Researcher: The target is chorismate mutase from Treponema: MNGKRLYCIRGAVCCENTKDSIQENVGLLCAKVFRENMISAESLVNIQFTVTPDLDALNPATALRHYDTGVDTSAVPLFCSQEPVVRNMLPKVVRLMVTAYLPEGTAVVPSYLNGAQVLRPDLGRGSSV

The starting nanobody is: EVQLLESGGGEVQPGGSLRLSCAASGFTVSDYNVHWYRQAPGKQREWVSTIYVLGSTKYASSVKGRFTISRDNAKNTLYLQMSSLRAEDTAVYYCAKPRFGPGDSGSSYYWGQGTLVTVKP

This is the structural model for those sequences.
């Protein structure tokens, strides 16, 4: 065996509802997740996004396709769903989950940016994973 | 409590330069996309520039090549370096931090009080 197994890495970013904001924030989030988890194009299985209803200016999957993250995602399946509307939800947020093969024992590093930190308050105290 | 305090405005001749500062407290400036906006008399507030969390920058077409947004994370301060100033750059300049929180409508920013830039004819 190659000593690799599947991992899921989560992240989120808040955006303004404009094409430029969604493009840049989603691209930066993906680039950060890829860099901090040492992800290569060959290791990527898929990326799933959710979007809140108040972000309709650009599909996050399209944003990723048109952003140079340093990792070629052109062959990677991307899927985007609308996040359910729940009272007191965080607005204007894109969430992602990256599924990738990584070396066994990897400590995955999630990313929460530009206001999405409230989704993982445990990480704001210096915790990770 | 989130606070933003702009400074560095003043009167300048066409072609001149100014550096605006925005001292931030209540949040870490590098954790958010932070912005400069401006509002000329009788006009709507308009976006000028953004620096994103990871350091990339974007500019309105009217200022691109003349203005530079930056930040100093040690001082928790946002800057706007303005050069080749024109009469149409006369406005009150505001720094802005996005306001995202559970239960919010997702509207608007925290704003500073603004700093006036006047480009004299």
């Amino acid at each position: 065996m190659n000593g690799k197994r599947l991992y899921c890495i989560r992240g989120a970013v808040c955006c303004e509802n404009t094409k430029d904001s969604i493009q840049e924030n989603v691209g930066l989030l993906c680039a950060k997740v890829f860099r901090e988890n040492m992800i290569s194009a060959e290791s990527l299985v898929n990326i799933q996004f959710t979007v809140t209803p108040d972000l309709d200016a650009l599909n996050p999957a399209t944003a990723l396709r048109h952003y140079d993250t340093g990792v070629d995602t052109s062959a990677v399946p991307l899927f985007c769903s609308q996040e359910p509307v729940v009272r007191n939800m965080l607005p204007k947020v894109v969430r992602l989950m990256v599924t990738a093969y990584l070396p066994e024992g990897t400590a995955v590093v999630p990313s929460y940016l530009n206001g999405a930190q409230v989704l993982r308050p445990d990480l704001g105290r210096g915790s990770s994973v | 409590e989130v606070q933003l305090l702009e400074s560095g405005g003043g009167e300048v001749q066409p072609g001149g330069s100014l550096r605006l500062s925005c001292a931030a407290s209540g949040f870490t400036v590098s954790d958010y996309n932070v912005h400069w906006y401006r509002q000329a008399p009788g006009k709507q507030r308009e976006w000028v520039s953004t620096i994103y969390v990871l350091g990339s920058t974007k500019y309105a077409s009217s200022v691109k090549g003349r203005f530079t947004i930056s930040r100093d994370n040690a001082k928790n301060t946002l800057y706007l370096q303005m050069s080749s100033l024109r009469a149409e750059d006369t406005a009150v300049y505001y720094c802005a931090k996005p306001r995202f929180g559970p239960g919010d409508s997702g509207s608007s920013y925290y704003w500073g009080q603004g700093t006036l830039v006047t480009v004299k004819p």

Modeller: All structures and binding outcomes here are computed predictions, with no measurements behind them.

Researcher: Numbering each chain sequentially, without an antibody scheme, what does L54Y in the binder's CDR2 do?

Modeller: It is predicted to impair binding severely. Leu54 rests against Leu28 and Lys32 on a target helix, while tyrosine reaches only Lys32. The binder's Tyr52, Val53 and Asp31 also lose contacts with target Leu28, Asn114 and Gln117, respectively, so the larger ring may unsettle its surroundings. The starting design remains our reference.

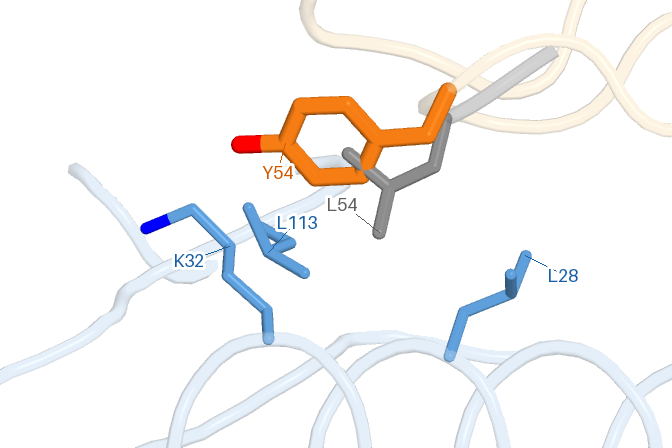
L54Y beside target Leu28, Lys32 and Leu113, with the old side chain gray, the new one orange and target residues blue. These views use one predicted model apiece and draw its polar contacts as dashes; the text goes by what most predictions agree on, which may be fewer bonds.

Researcher: What about G103L in CDR3?

Modeller: The modelled interface deteriorates sharply. Gly103 makes a backbone-to-backbone hydrogen bond with target Met89, whereas leucine finds no lasting contact. The binder shifts, losing other interactions, including the bond from its Ser56 to target Glu24. Glycine may allow a loop shape that leucine cannot easily adopt.

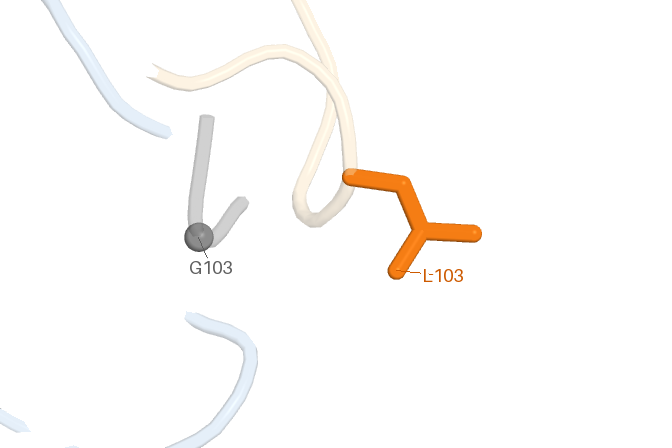
G103L, with the old binder laid onto the new pose.

Researcher: How does Y109E, further along CDR3, fare?

Modeller: Predicted affinity is far lower. Tyr109 lies against target Glu16 and hydrogen-bonds to it, but the variant cannot be placed reliably on the target. Repulsion between the new glutamate and Glu16 is a plausible cause.

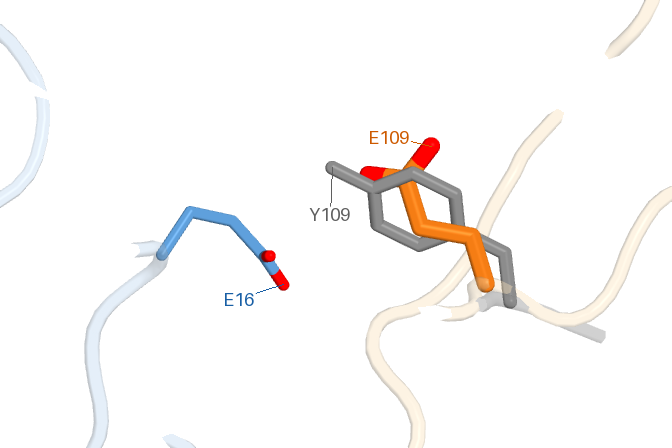
Y109E with target Glu16.

Researcher: Suppose a round combines P98A, S107N and Y109R, all in CDR3.

Modeller: That is predicted to be advantageous, and it becomes the reference. Arg109 forms a salt bridge with target Glu16, and Asn107 hydrogen-bonds to target Lys92 where serine had no stable partner. Ala98 only grazes Glu16, much as proline did, while the binder's Asp31 loses its backbone bond to target Gln117. A preference for positive charge near Glu16 would fit both this result and Y109E, but no swap here can be credited separately.

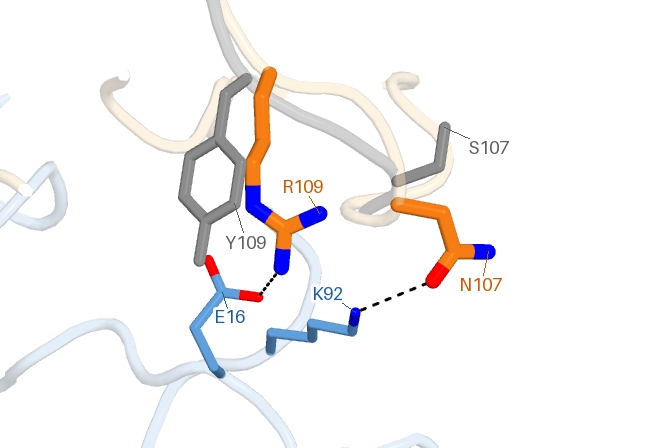
S107N and Y109R with target Glu16 and Lys92.

Researcher: On that background, what follows from N33T in CDR1?

Modeller: It is predicted to impair binding. Threonine retains the hydrogen bond to target Asn25 and the backbone bond to target Asn114, but lacks asparagine's packing against Asn114. That fit may matter more than the gains elsewhere, where the binder's His35 bonds to target Glu16 and its Val53 meets target Leu28. Asn33 stays.

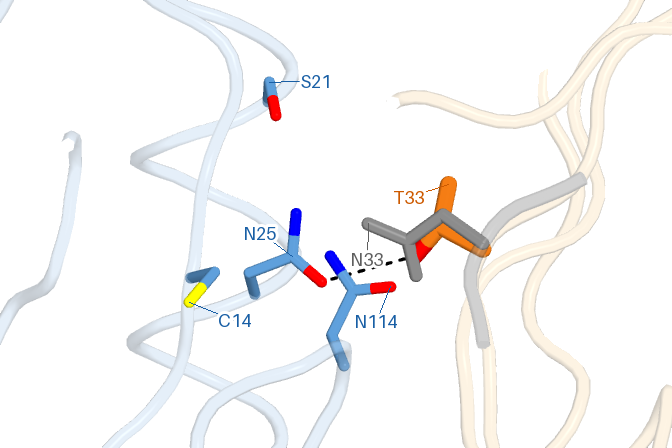
N33T among target Cys14, Ser21, Asn25 and Asn114.

Researcher: And G103L, applied to the present reference?

Modeller: Predicted affinity is lower. Here the backbone of Gly103 bonds to both Asn88 and Met89 of the target, and leucine merely brushes Asn88. The Met89 bond disappears in both backgrounds, suggesting that a side chain at this position hinders the close approach of the backbones.

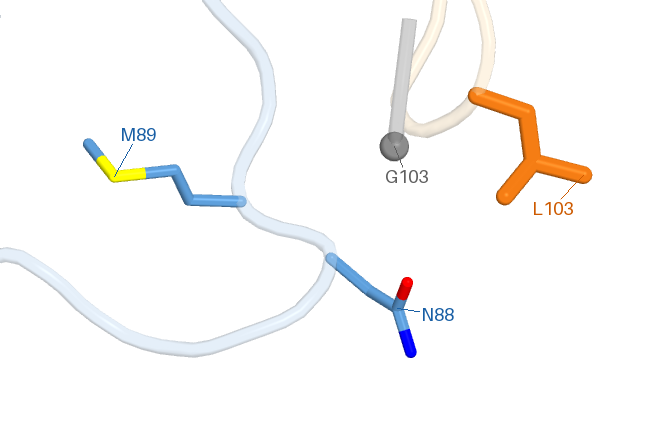
G103L beside target Asn88 and Met89.

Researcher: What happens with L54D in CDR2 plus A98Y and S105L in CDR3?

Modeller: The set is predicted to be highly damaging, and no dependable binding arrangement emerges. Aspartate removes the hydrophobic side chain that lay against target Leu28 and Lys32. In the reference, Ala98 only skims target Glu16, and Ser105 skims target Asp54 and Pro91. Larger residues may not fit there, though the effects cannot be separated.

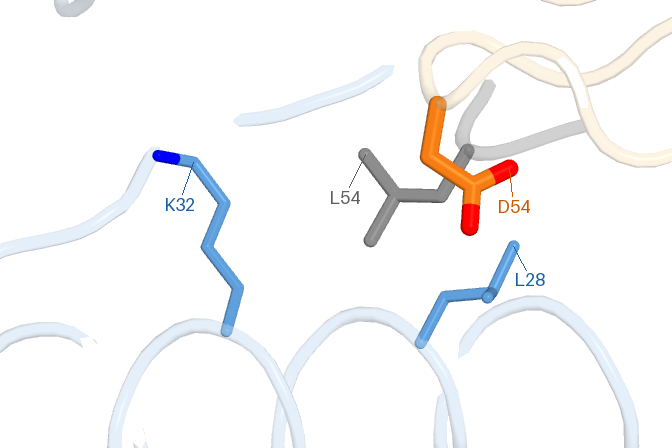
L54D with target Leu28 and Lys32.

Researcher: How about N33Y in CDR1?

Modeller: Binding is predicted to be greatly impaired. Asn33 bonds to target Asn25 and Asn114, whereas the tyrosine variant has no convincing placement. Since the smaller threonine also falls short, this site probably suits both the size and the polar amide of asparagine.

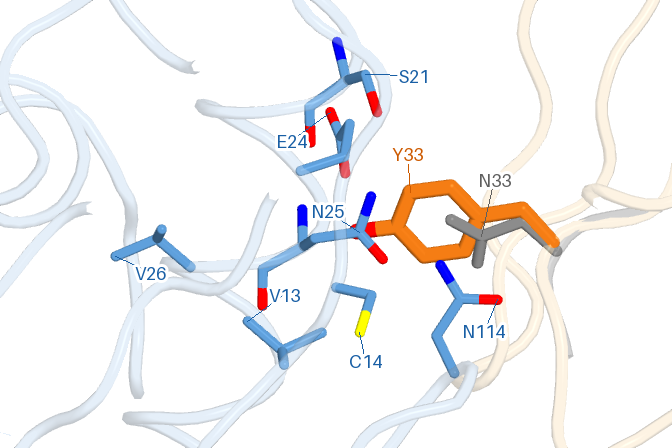
N33Y laid onto the earlier design's pose, near target Cys14, Ser21, Asn25 and Asn114.

Researcher: What does Y52L do in CDR2?

Modeller: Predicted affinity drops steeply. Tyr52 spreads across Ser21, Glu24, Asn25 and Leu28 on the target helix, and with leucine the binder's position becomes uncertain. A shorter, branched side chain probably cannot cover this partly polar surface as a broad ring does.

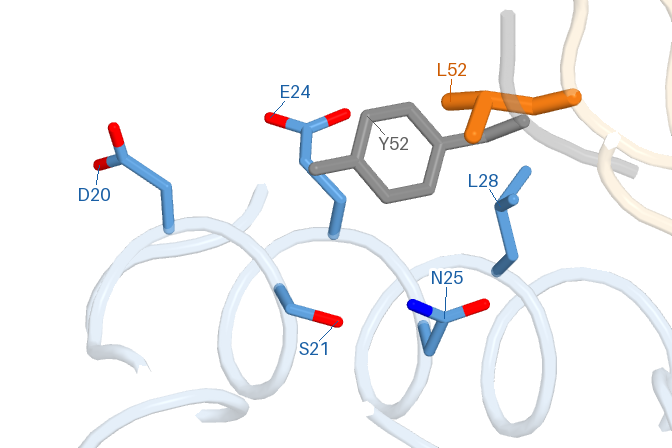
Y52L with target Asp20, Ser21, Glu24, Asn25 and Leu28.

Researcher: Consider L54E in CDR2 together with G101M and G106K in CDR3.

Modeller: They are predicted to be very damaging, leaving no trustworthy complex to inspect. In the reference, Gly101 lightly touches the target loop from Met89 to Pro91, and Gly106 bonds through its backbone to target Lys92. Long side chains could distort CDR3, and glutamate could be a poor neighbour for target Leu28, but the cause is unresolved.

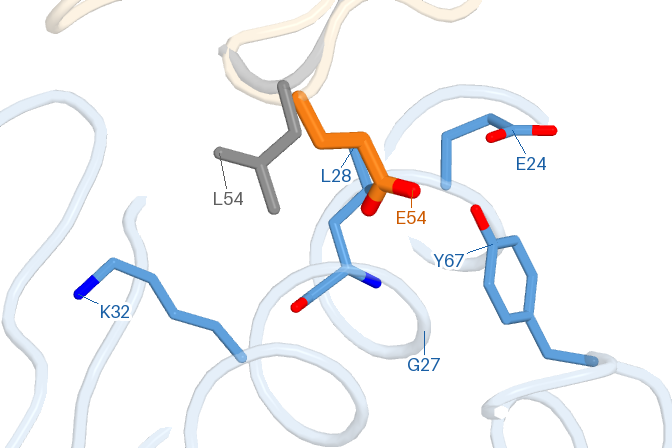
L54E laid onto the earlier design's pose, near target Glu24, Leu28 and Lys32.

Researcher: What of F100M, P102A and G103Q, in the middle of CDR3?

Modeller: The modelled interface deteriorates badly, and the new contacts cannot be assigned. The swaps replace Phe100, which nestles against target Cys14, Cys15, Lys92 and Asn114; Pro102, which meets target Asn88 and Val118; and the backbone-bonding Gly103. Losing a ring, a rigid proline and a flexible glycine together may change both packing and loop shape.

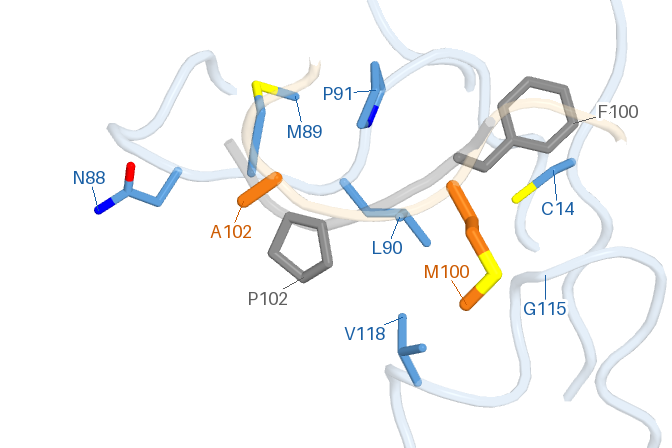
F100M and P102A with target residues including Cys14, Asn88, Met89 and Val118.

Researcher: And D104I, in the same loop?

Modeller: The modelled interface improves, making this the new reference. The contacts do not explain why. Aspartate and isoleucine both just graze target Pro91, while the binder's Pro102 loses its contact with target Val118 and its Asn107 stops bonding to target Lys92.

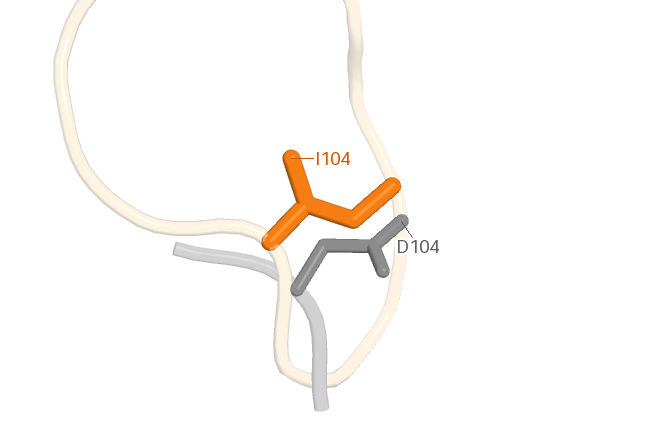
D104I in close-up, with no target residue near enough to draw.

Researcher: What if that position then changes by I104M?

Modeller: Predicted affinity is lower, so isoleucine is kept. Methionine has the same marginal contact with target Pro91, and the reason for the decline is unclear. The binder's Pro102 and Asn107 even regain their contacts with target Val118 and Lys92, so additional contacts need not mean a better design.

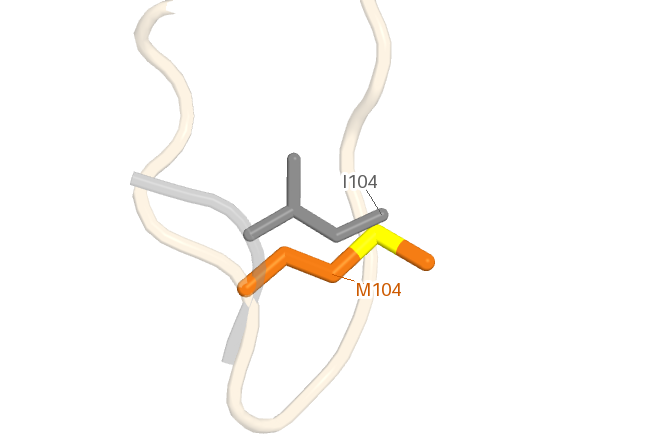
I104M in close-up, with no target residue near enough to draw.

Researcher: How do Y52L and S56G in CDR2 fare alongside G103D in CDR3?

Modeller: They are predicted to impair binding heavily. Leu52 still touches target Glu24 and Leu28 but misses Asn25. Gly56 lacks the serine's hydrogen bond to Glu24, and Asp103 loses the backbone bond to target Met89. Despite some new contacts elsewhere, the binder's Val53 and Phe100 also come away from target Asn114. Y52L was already harmful alone, but each swap's share here is unknown.

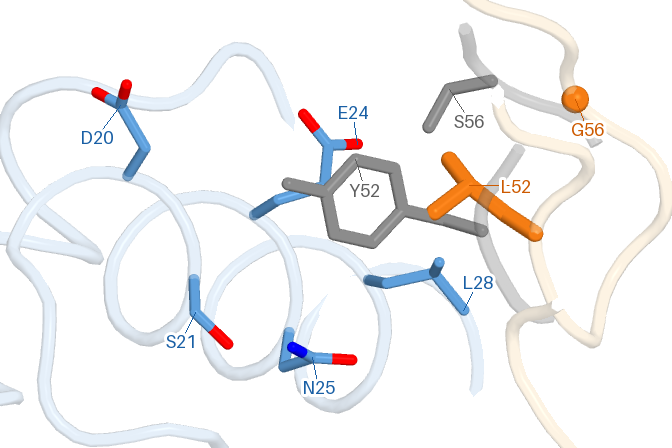
Y52L and S56G beside target Asp20, Ser21, Glu24, Asn25 and Leu28.

Researcher: Take a round with a swap in each CDR: D31T, L54E and G101S.

Modeller: Predicted affinity is much lower, with no well-defined docking position. In the reference, Asp31 has only glancing contact with target Asn114 and Gln117, as does Gly101 with target Leu90 and Pro91. Leu54 is more firmly engaged, which makes its replacement a suspect, although an acidic residue there has not appeared as a lone swap.

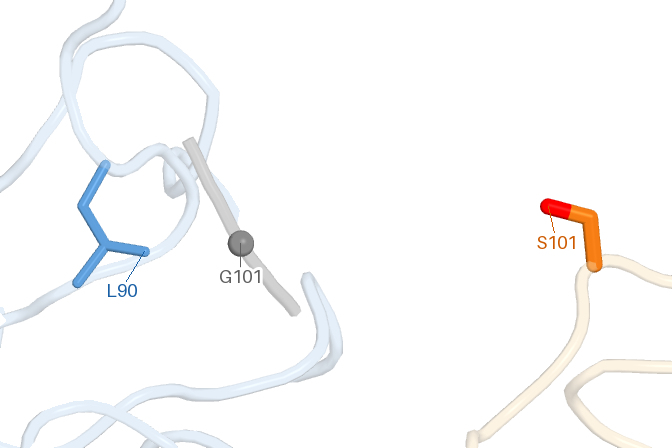
G101S laid onto the earlier design's pose, beside target Leu90.

Researcher: What comes of S56D in CDR2 with F100L and N107G in CDR3?

Modeller: The combination is predicted to be severely damaging, and the binder cannot be positioned with confidence. Ser56 hydrogen-bonds to target Glu24, which an aspartate might repel. Leucine may underfill the space Phe100 occupies by target Cys14 and Cys15. Asn107 only brushes target Lys92 in this reference, though glycine could loosen the loop.

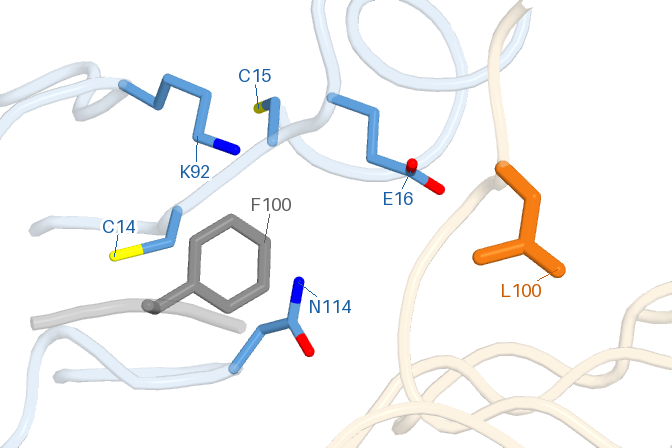
F100L laid onto the earlier design's pose, among target Cys14, Cys15, Glu16, Lys92 and Asn114.

Researcher: And D31E in CDR1, Y52F in CDR2 and G106R in CDR3?

Modeller: Binding is predicted to be strongly impaired, for reasons the contacts leave unclear. Glu31 stays peripheral, and Phe52 keeps the tyrosine's partners while adding target Ser21. Arg106 preserves the backbone bond to target Lys92 and leans on both that residue and target Asp54. The binder's Lys58 gains packing, while its Ala98 loses contact with target Glu16.

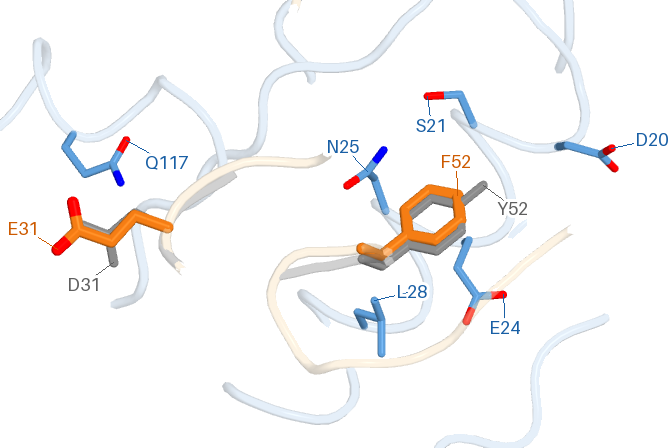
Y52F and D31E with target residues including Glu24, Asn25, Leu28 and Gln117.

Researcher: What is the effect of F100H in CDR3?

Modeller: The modelled interface deteriorates, so Phe100 stays. Histidine keeps the contact with target Cys14, adds target Gly115 and hydrogen-bonds to the backbone of target Asn114. However, it gives up packing against the target's Cys15, Lys92 and Asn114, and the binder's Ala98 parts from target Glu16. The site seems to prefer a larger, nonpolar ring to an added hydrogen bond.

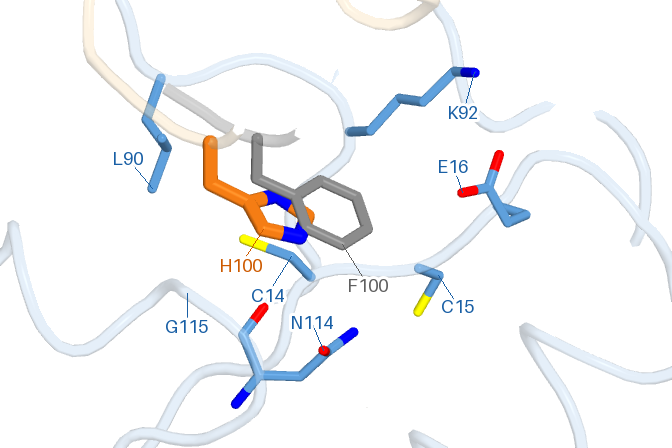
F100H among target residues including Cys14, Cys15, Lys92, Asn114 and Gly115.

Researcher: Which design is best overall?

Modeller: The one carrying P98A, D104I, S107N and Y109R. Its interface is modelled with confidence, and it is predicted to bind far better than the start.

Its sequence is: EVQLLESGGGEVQPGGSLRLSCAASGFTVSDYNVHWYRQAPGKQREWVSTIYVLGSTKYASSVKGRFTISRDNAKNTLYLQMSSLRAEDTAVYYCAKARFGPGISGNSRYWGQGTLVTVKP

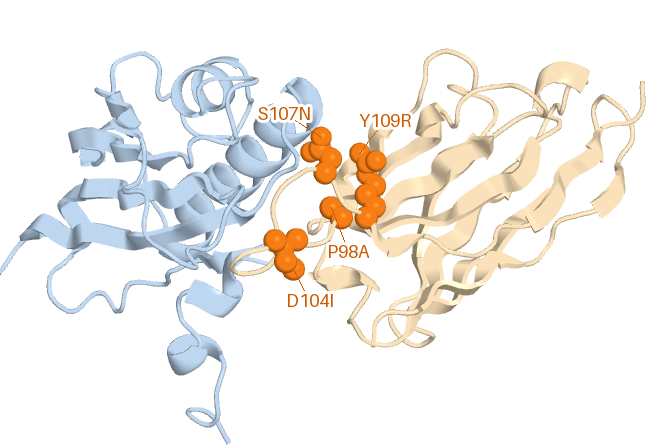
The whole final complex, with the target pale blue, the binder pale orange and side chains that differ from the start as orange spheres.

Researcher: What does this target want from a binder?

Modeller: Along the target helix, the predictions favor a broad ring at binder position 52, as tyrosine provides, and leucine at 54 against Leu28 and Lys32. Target Glu24 takes a hydrogen bond from the binder's Ser56 and a salt bridge from its Lys58. In CDR1, the compact amide of Asn33 suits target Asn25 and Asn114, with the binder's Tyr32 and Val53 also resting on Asn114.

In CDR3, they favor nonpolar, aromatic Phe100 and glycine at 103 for the backbone bond to target Met89. The best design also bonds the backbone of Gly106 to target Lys92 and pairs Arg109 with target Glu16, though neither contribution is isolated. Isoleucine is preferred at 104 without an evident contact to explain it.

The predictions argue against negative charge facing target Glu16, tyrosine at binder positions 33 or 54, leucine at 52, histidine at 100 and a bulky side chain at 103. Acidic residues at 54 or 56 and replacements for Gly101 or Gly106 also look risky, although that evidence comes only from combined swaps.